The target is the ribonuclease VapC from Pseudomonadota.

Target sequence: MRYMLDTNICIYLIKNDPAHVAKKFAHLNYGDAVISVITLAELRFGAFISKYREQEEQAILGLLEDIPVLSFDETITFSYAKLRAAIPDRRKDALDRLIAAHAVAADCILVTNNEADFKDYPNLTWENWVSGC

Starting nanobody binder, numbered sequentially along the chain: QVKLEESGGGLVQAGGSLRLSCAASGRTYSIYATGWFRQTPGKERELVAAIKSIGGRTHYADSVKGRFTISRDNAKSTVYLQMNSLKPEDTAVYYCAARDQSSEYDYWGPGTQVTVSS

Predicted structure:
Amino acid sequence: MRYMLDTNICIYLIKNDPAHVAKKFAHLNYGDAVISVITLAELRFGAFISKYREQEEQAILGLLEDIPVLSFDETITFSYAKLRAAIPDRRKDALDRLIAAHAVAADCILVTNNEADFKDYPNLTWENWVSGC
Amino acid sequence: QVKLEESGGGLVQAGGSLRLSCAASGRTYSIYATGWFRQTPGKERELVAAIKSIGGRTHYADSVKGRFTISRDNAKSTVYLQMNSLKPEDTAVYYCAARDQSSEYDYWGPGTQVTVSS
Repeated sequence: MRYMLDTNICIYLIKNDPAHVAKKFAHLNYGDAVISVITLAELRFGAFISKYREQEEQAILGLLEDIPVLSFDETITFSYAKLRAAIPDRRKDALDRLIAAHAVAADCILVTNNEADFKDYPNLTWENWVSGC
Repeated sequence: QVKLEESGGGLVQAGGSLRLSCAASGRTYSIYATGWFRQTPGKERELVAAIKSIGGRTHYADSVKGRFTISRDNAKSTVYLQMNSLKPEDTAVYYCAARDQSSEYDYWGPGTQVTVSS
């Protein structure tokens, strides 16, 4: 069983707030939690535009010591097509759709605090570590 | 750029408990891991416990598993070592150390003596 963390969950780990997210993460073995390269891109963009750029870049590197990054390769495109075809195109965030497809293709449980954005995707398993502890 | 200062050492009887503190100052955002090492005269320093700054994952030496607990308080930039069920062989100078991206612990405190009497 492997978890894929969304961008917000990674930020909560970096800030250690709420603390129970880090507590849940700390009980996992190396490799049990991963991120999509798409999530890494979002984290790097946030750091790039921040007035605390150096600090935020250091935090991302610290996160990556314990969390592998999965590449988004051509094999994931089959999951993407299925997910997009199944959901009317009223969803506003294409990056969420890519991350959901990645989680499905990689057989991961998506960890998110924004389950409303993900609940309708077929074959996607998700957990909320903020509310579900 | 990072300074570490230990406190909380002292004399304690076997079976007792002690809590060490390591306060960090300076560029604390660059610290990726903080560890406690101990050293007896004539021997090399040994890693006792370590904690990652992000995610809070911990590591313990086999000799202290189940007896010692490492934790951190982000608001105080402080790492703690709770030492329970102390044994005479735990007697040592305890050092707080920190590392950045490198695999080497490059920042060291001056150490605090822990003495466990039988």

All structures and binding changes here are a computational model's predictions, not measurements.

## Mutant 1: S30I

What does S30I, in the binder's CDR1, do to the starting design?

Result: Predicted binding is essentially unchanged, so the start remains the running best. S30 has no stable contact, and isoleucine only grazes target Q58, apparently too little to matter.

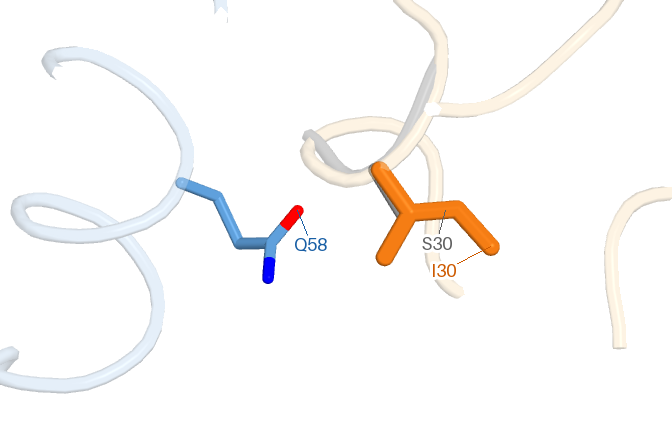
S30I beside target Q58, with the old side chain gray, the new one orange and target residues blue. Dashes in these pictures mark polar contacts in a single prediction; the discussion ignores those that don't recur across predictions.

## Mutant 2: Y29F+Q101Y

What happens when Y29F in CDR1 is paired with Q101Y in CDR3?

Result: The pair is predicted to impair binding and is dropped. Binder Y29 rests against target Q55 and Q58, while binder Q101 skims target Q58, L61 and E65. The mutant cannot be placed reliably, and neither mutation can be singled out.

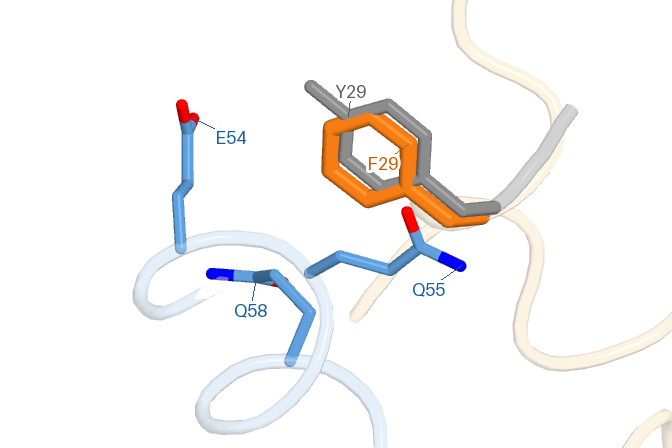
Y29F with target E54, Q55 and Q58.

## Mutant 3: G55Y

How does G55Y, a large ring replacing a CDR2 glycine, fare?

Result: The calculation strongly disfavors it. G55 lies lightly against target L13, A22, F25 and A26. The mutant's placement is uncertain, but tyrosine may crowd this spot, and glycine stays.

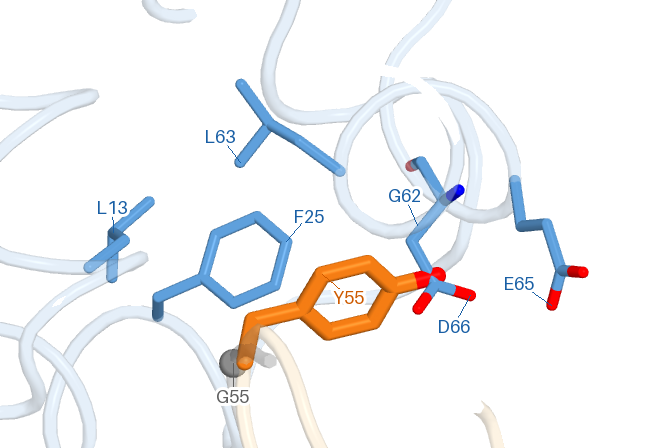
G55Y laid onto the earlier design's pose, with target L13, F25, G62, L63, E65 and D66.

## Mutant 4: G56Y

What about the same substitution one position along, G56Y?

Result: This brings a large predicted loss, and G56 is retained. Glycine only brushes target A26, and the mutant has no dependable pose. The loop may need glycine's small size or backbone freedom.

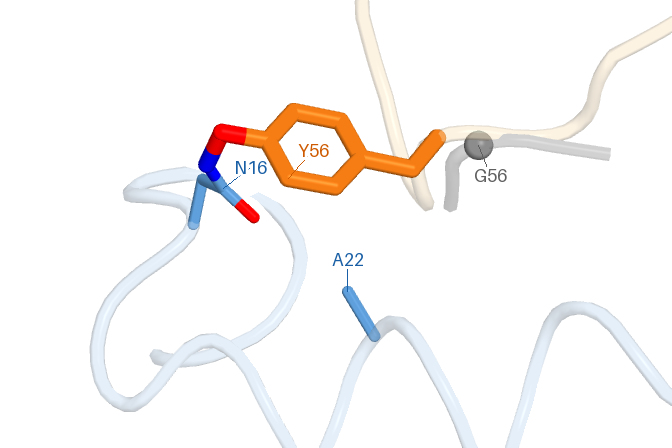
G56Y with target N16 and A22.

## Mutant 5: Y32W

What follows from enlarging a CDR1 aromatic ring with Y32W?

Result: Y32W is predicted to improve binding and becomes the running best. Like tyrosine, tryptophan hydrogen-bonds to target Q58 and lies against L61, G62 and E65, though it gives up the packing and backbone hydrogen bond with Q58.

Binder K52 gains a hydrogen bond to the backbone of target G62, while binder Y29 and I54 stop packing against target Q58 and G62, respectively. The broader ring may cover this helical surface better, particularly where G62 has no side chain.

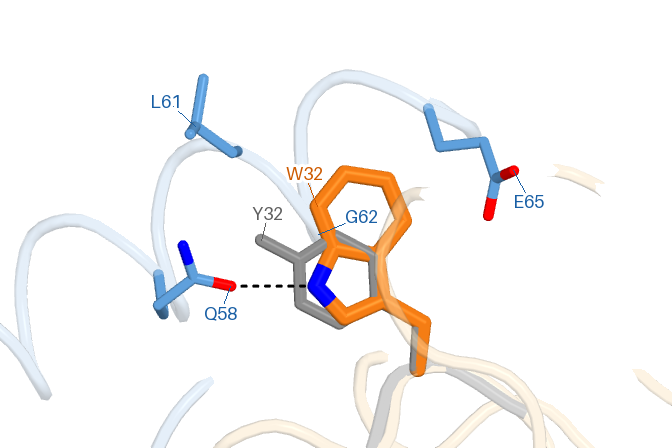
Y32W with target Q58, L61, G62 and E65.

## Mutant 6: Y29K

How does a positive charge in CDR1, from Y29K, affect the design?

Result: The calculation disfavors it, so Y29 stays. Tyrosine now sits against target E54 and Q55, whereas lysine merely grazes Q55. Binder R57 gains contact with target Y30, but binder R27 loses its salt bridge to target E54, and binder W32 its hydrogen bond to target Q58. The ring may help position its neighbors.

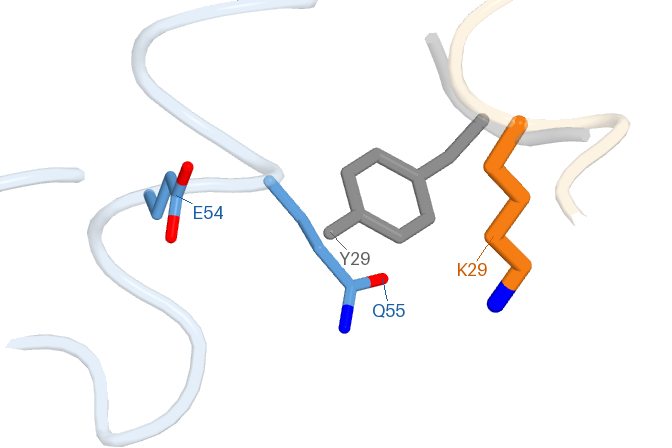
Y29K with target E54 and Q55.

## Mutant 7: R27K+G55V

What comes of combining R27K in CDR1 with G55V in CDR2?

Result: Predicted binding is greatly impaired, and both are discarded. Lysine shortens the binder side chain that pairs with target E54, and valine adds a branch near target F25. With no reliable pose, either or both could be responsible.

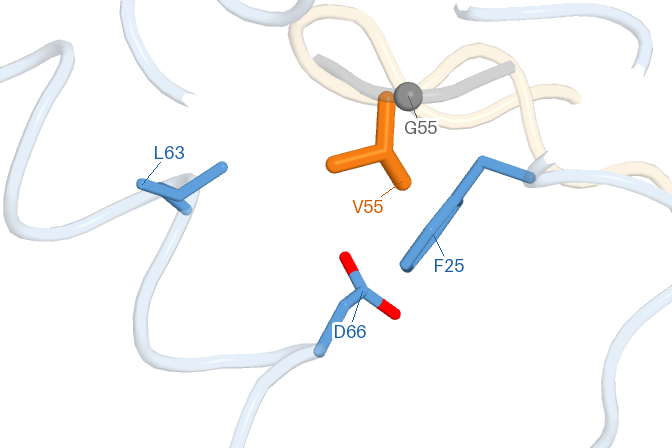
G55V with target F25, L63 and D66.

## Mutant 8: S30I+S103P

What does S30I do alongside S103P in CDR3?

Result: The pair yields a predicted gain and joins W32 in the running best. I30 again skims target Q58, and binder Y29 regains its packing there. Neither serine nor proline at 103 makes a stable contact. Proline might stiffen CDR3, but it is never tried alone, and the earlier neutral S30I had a different background, so credit stays with the pair.

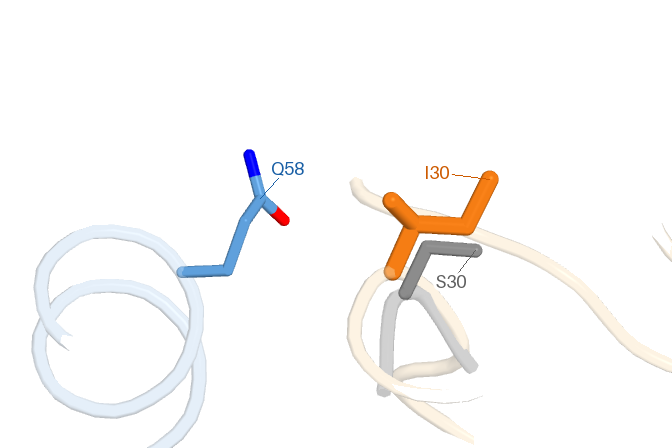
S30I with target Q58.

## Mutant 9: I54L

What is the effect of moving a side-chain branch in CDR2 with I54L?

Result: A large loss is predicted, and I54 remains. Isoleucine nestles against target I14, A59, G62 and L63, while the leucine mutant cannot be placed with confidence. Since the two are similarly hydrophobic, shape probably matters here.

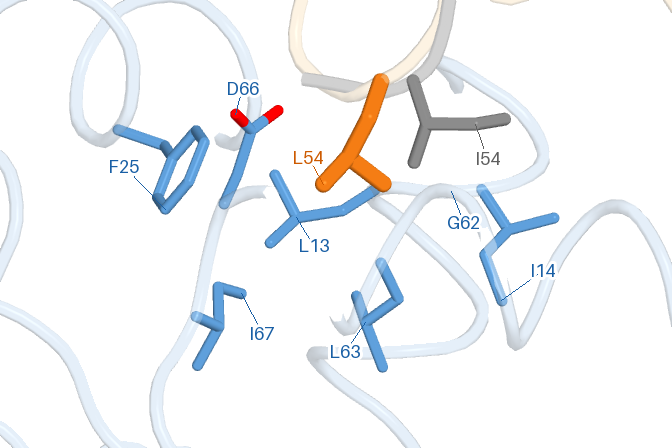
I54L with target L13, I14, F25, G62, L63, D66 and I67.

## Mutant 10: W32R

How does exchanging a CDR1 ring for a charge, W32R, turn out?

Result: Predicted binding stays about level, and W32 is kept. Arginine preserves the hydrogen bond to target Q58 and the packing against L61 and E65, and adds a salt bridge to E65. It loses contact with target G62, as does binder K52's hydrogen bond. These changes seem to cancel.

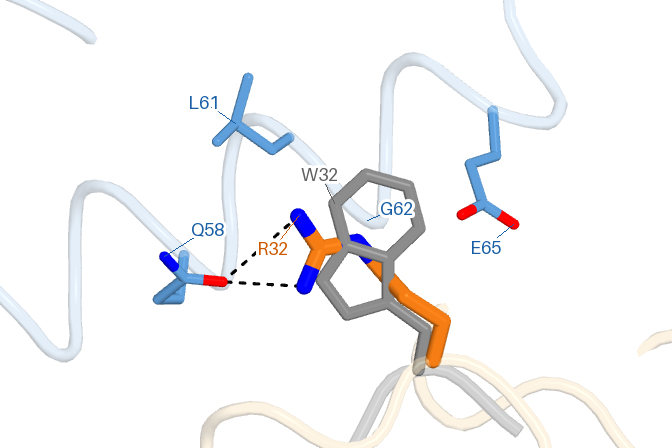
W32R with target Q58, L61, G62 and E65.

## Mutant 11: Y29L

What does an aliphatic side chain do in CDR1, with Y29L?

Result: Y29L is predicted to impair binding severely and is set aside. In the running best, tyrosine hydrogen-bonds to target E54 and lies across E54, Q55 and Q58. Leucine keeps only Q55. Like lysine, it lacks the flat ring and hydroxyl that appear to suit this polar surface.

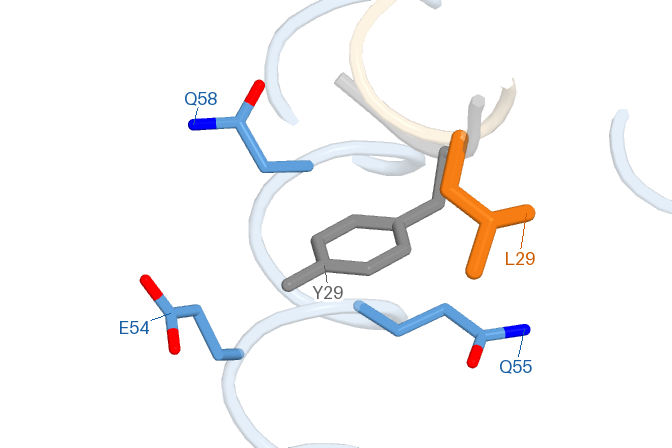
Y29L with target E54, Q55 and Q58.

## Mutant 12: R57F

How does the calculation treat R57F in CDR2?

Result: It is heavily disfavored, so R57 stays. Arginine leans against target F25 and D66, forms a salt bridge with D66 and hydrogen-bonds to the backbone of L28. The mutant's pose is uncertain, but phenylalanine cannot supply those polar interactions.

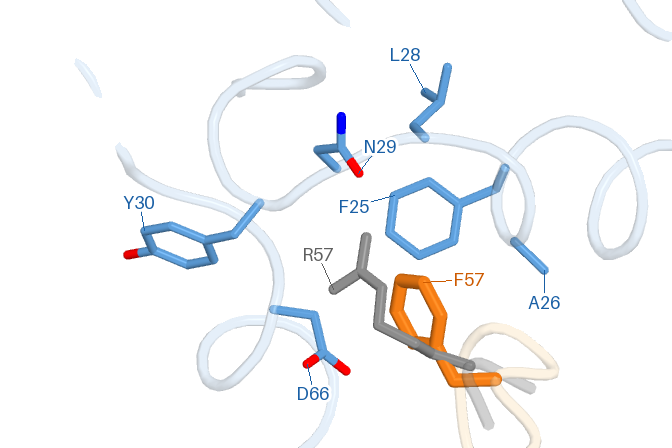
R57F with target F25, A26, L28, N29, Y30 and D66.

## Mutant 13: G55H

What happens with a polar ring in CDR2, from G55H?

Result: The outcome is a predicted loss, and glycine is kept. Histidine goes beyond glycine's light contacts, pressing against target L13, F25 and D66 and hydrogen-bonding to D66. Binder R57 gains a hydrogen bond to the target F25 backbone but loses its packing and salt bridge with D66. A side chain here may cost more by crowding its neighbors than it adds.

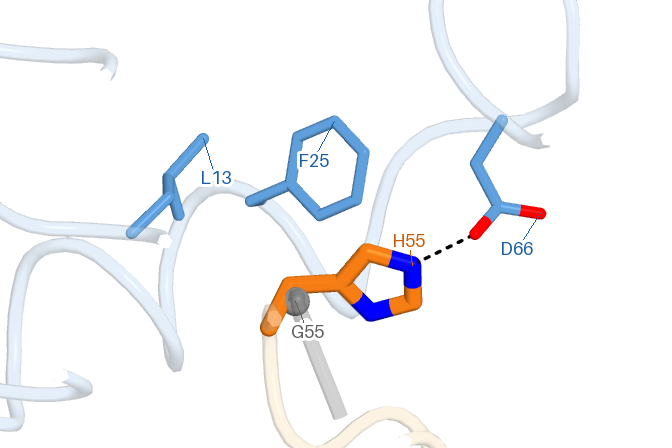
G55H with target L13, F25 and D66.

## Mutant 14: G56K

How does a long, flexible side chain fare in CDR2, with G56K?

Result: Predicted binding is sharply impaired, leaving the running best as it is. No trustworthy pose shows what replaces glycine's faint contact with target A26. Since tyrosine is also disfavored, the loop may depend on glycine itself.

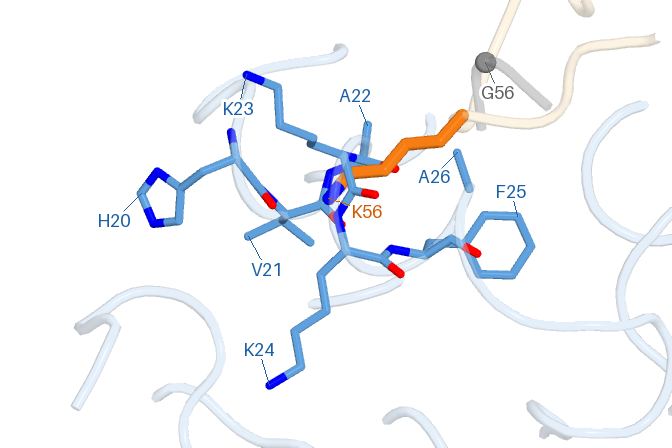
G56K laid onto the earlier design's pose, with target H20, V21, A22, K23, K24, F25 and A26.

## Mutant 15: I54Y

What does an aromatic ring do in CDR2, with I54Y?

Result: I54Y brings a large predicted gain and enters the running best. Tyrosine meets the same target residues as isoleucine: I14, A59, G62 and L63. Binder G55 gains a backbone-to-backbone hydrogen bond with target L13, and binder R57 adds packing against target A26 while losing its salt bridge to D66. The flat ring may fit this hydrophobic patch better than either branched side chain and help seat the loop.

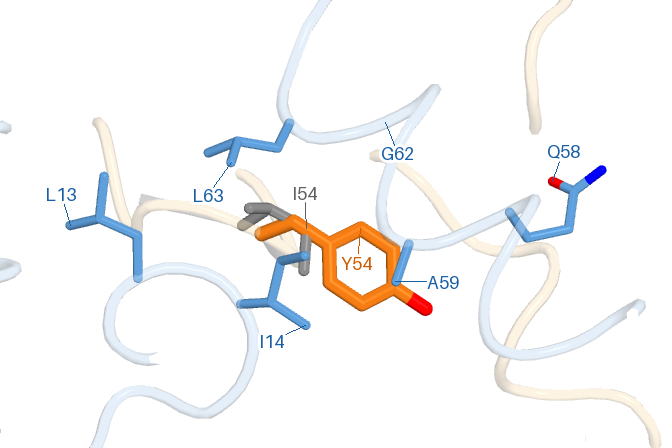
I54Y with target L13, I14, Q58, A59, G62 and L63.

## Mutant 16: R57K+R99H

What follows from replacing arginines with R57K in CDR2 and R99H in CDR3?

Result: The calculation strongly disfavors the pair, and both arginines stay. Binder R57 contacts target F25, A26, D66 and the L28 backbone, while binder R99 forms a salt bridge with target E65. Lysine has less reach and histidine is mostly uncharged, but the mutant's placement is unreliable and their effects cannot be separated.

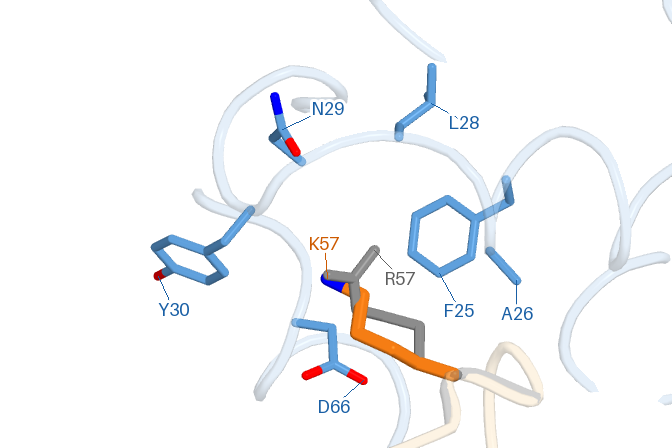
R57K laid onto the earlier design's pose, with target F25, A26, L28, N29, Y30 and D66.

## The resulting design

The best design overall carries S30I+Y32W+I54Y+S103P. It is predicted to bind far better than the start, with a confidently modelled interface.

Final sequence: QVKLEESGGGLVQAGGSLRLSCAASGRTYIIWATGWFRQTPGKERELVAAIKSYGGRTHYADSVKGRFTISRDNAKSTVYLQMNSLKPEDTAVYYCAARDQSPEYDYWGPGTQVTVSS

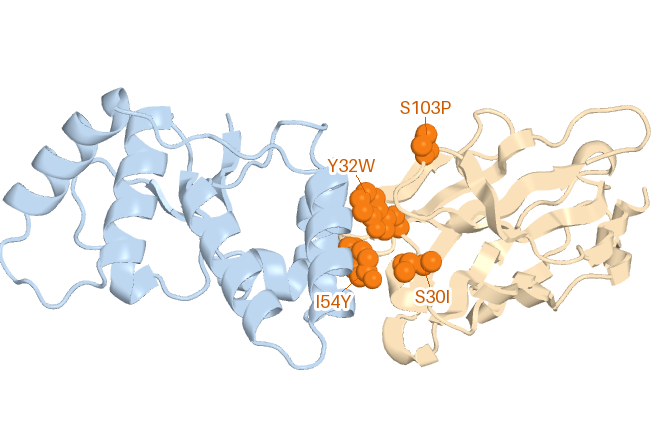
The whole final complex, with the target pale blue, the binder pale orange and side chains that differ from the start as orange spheres.

## What the predictions favor

The predictions favor aromatic binder side chains along the target's helical surface: Y54 against I14, A59, G62 and L63, W32 over L61, G62 and E65, and Y29 across E54, Q55 and Q58. Arginine does about as well at 32. I30 and P103 are favored as a pair, despite little direct contact.

Positive binder residues meet the target's acidic ones in the final model: R27 pairs with E54, K52 with E65 and D66, and R99 with E65, though none is mutated alone. Binder R57 suits the region around target F25, A26 and L28, even without its D66 salt bridge.

The calculation favors keeping glycine at binder positions 55 and 56, and avoiding leucine at 54, lysine or leucine at 29, and phenylalanine at 57.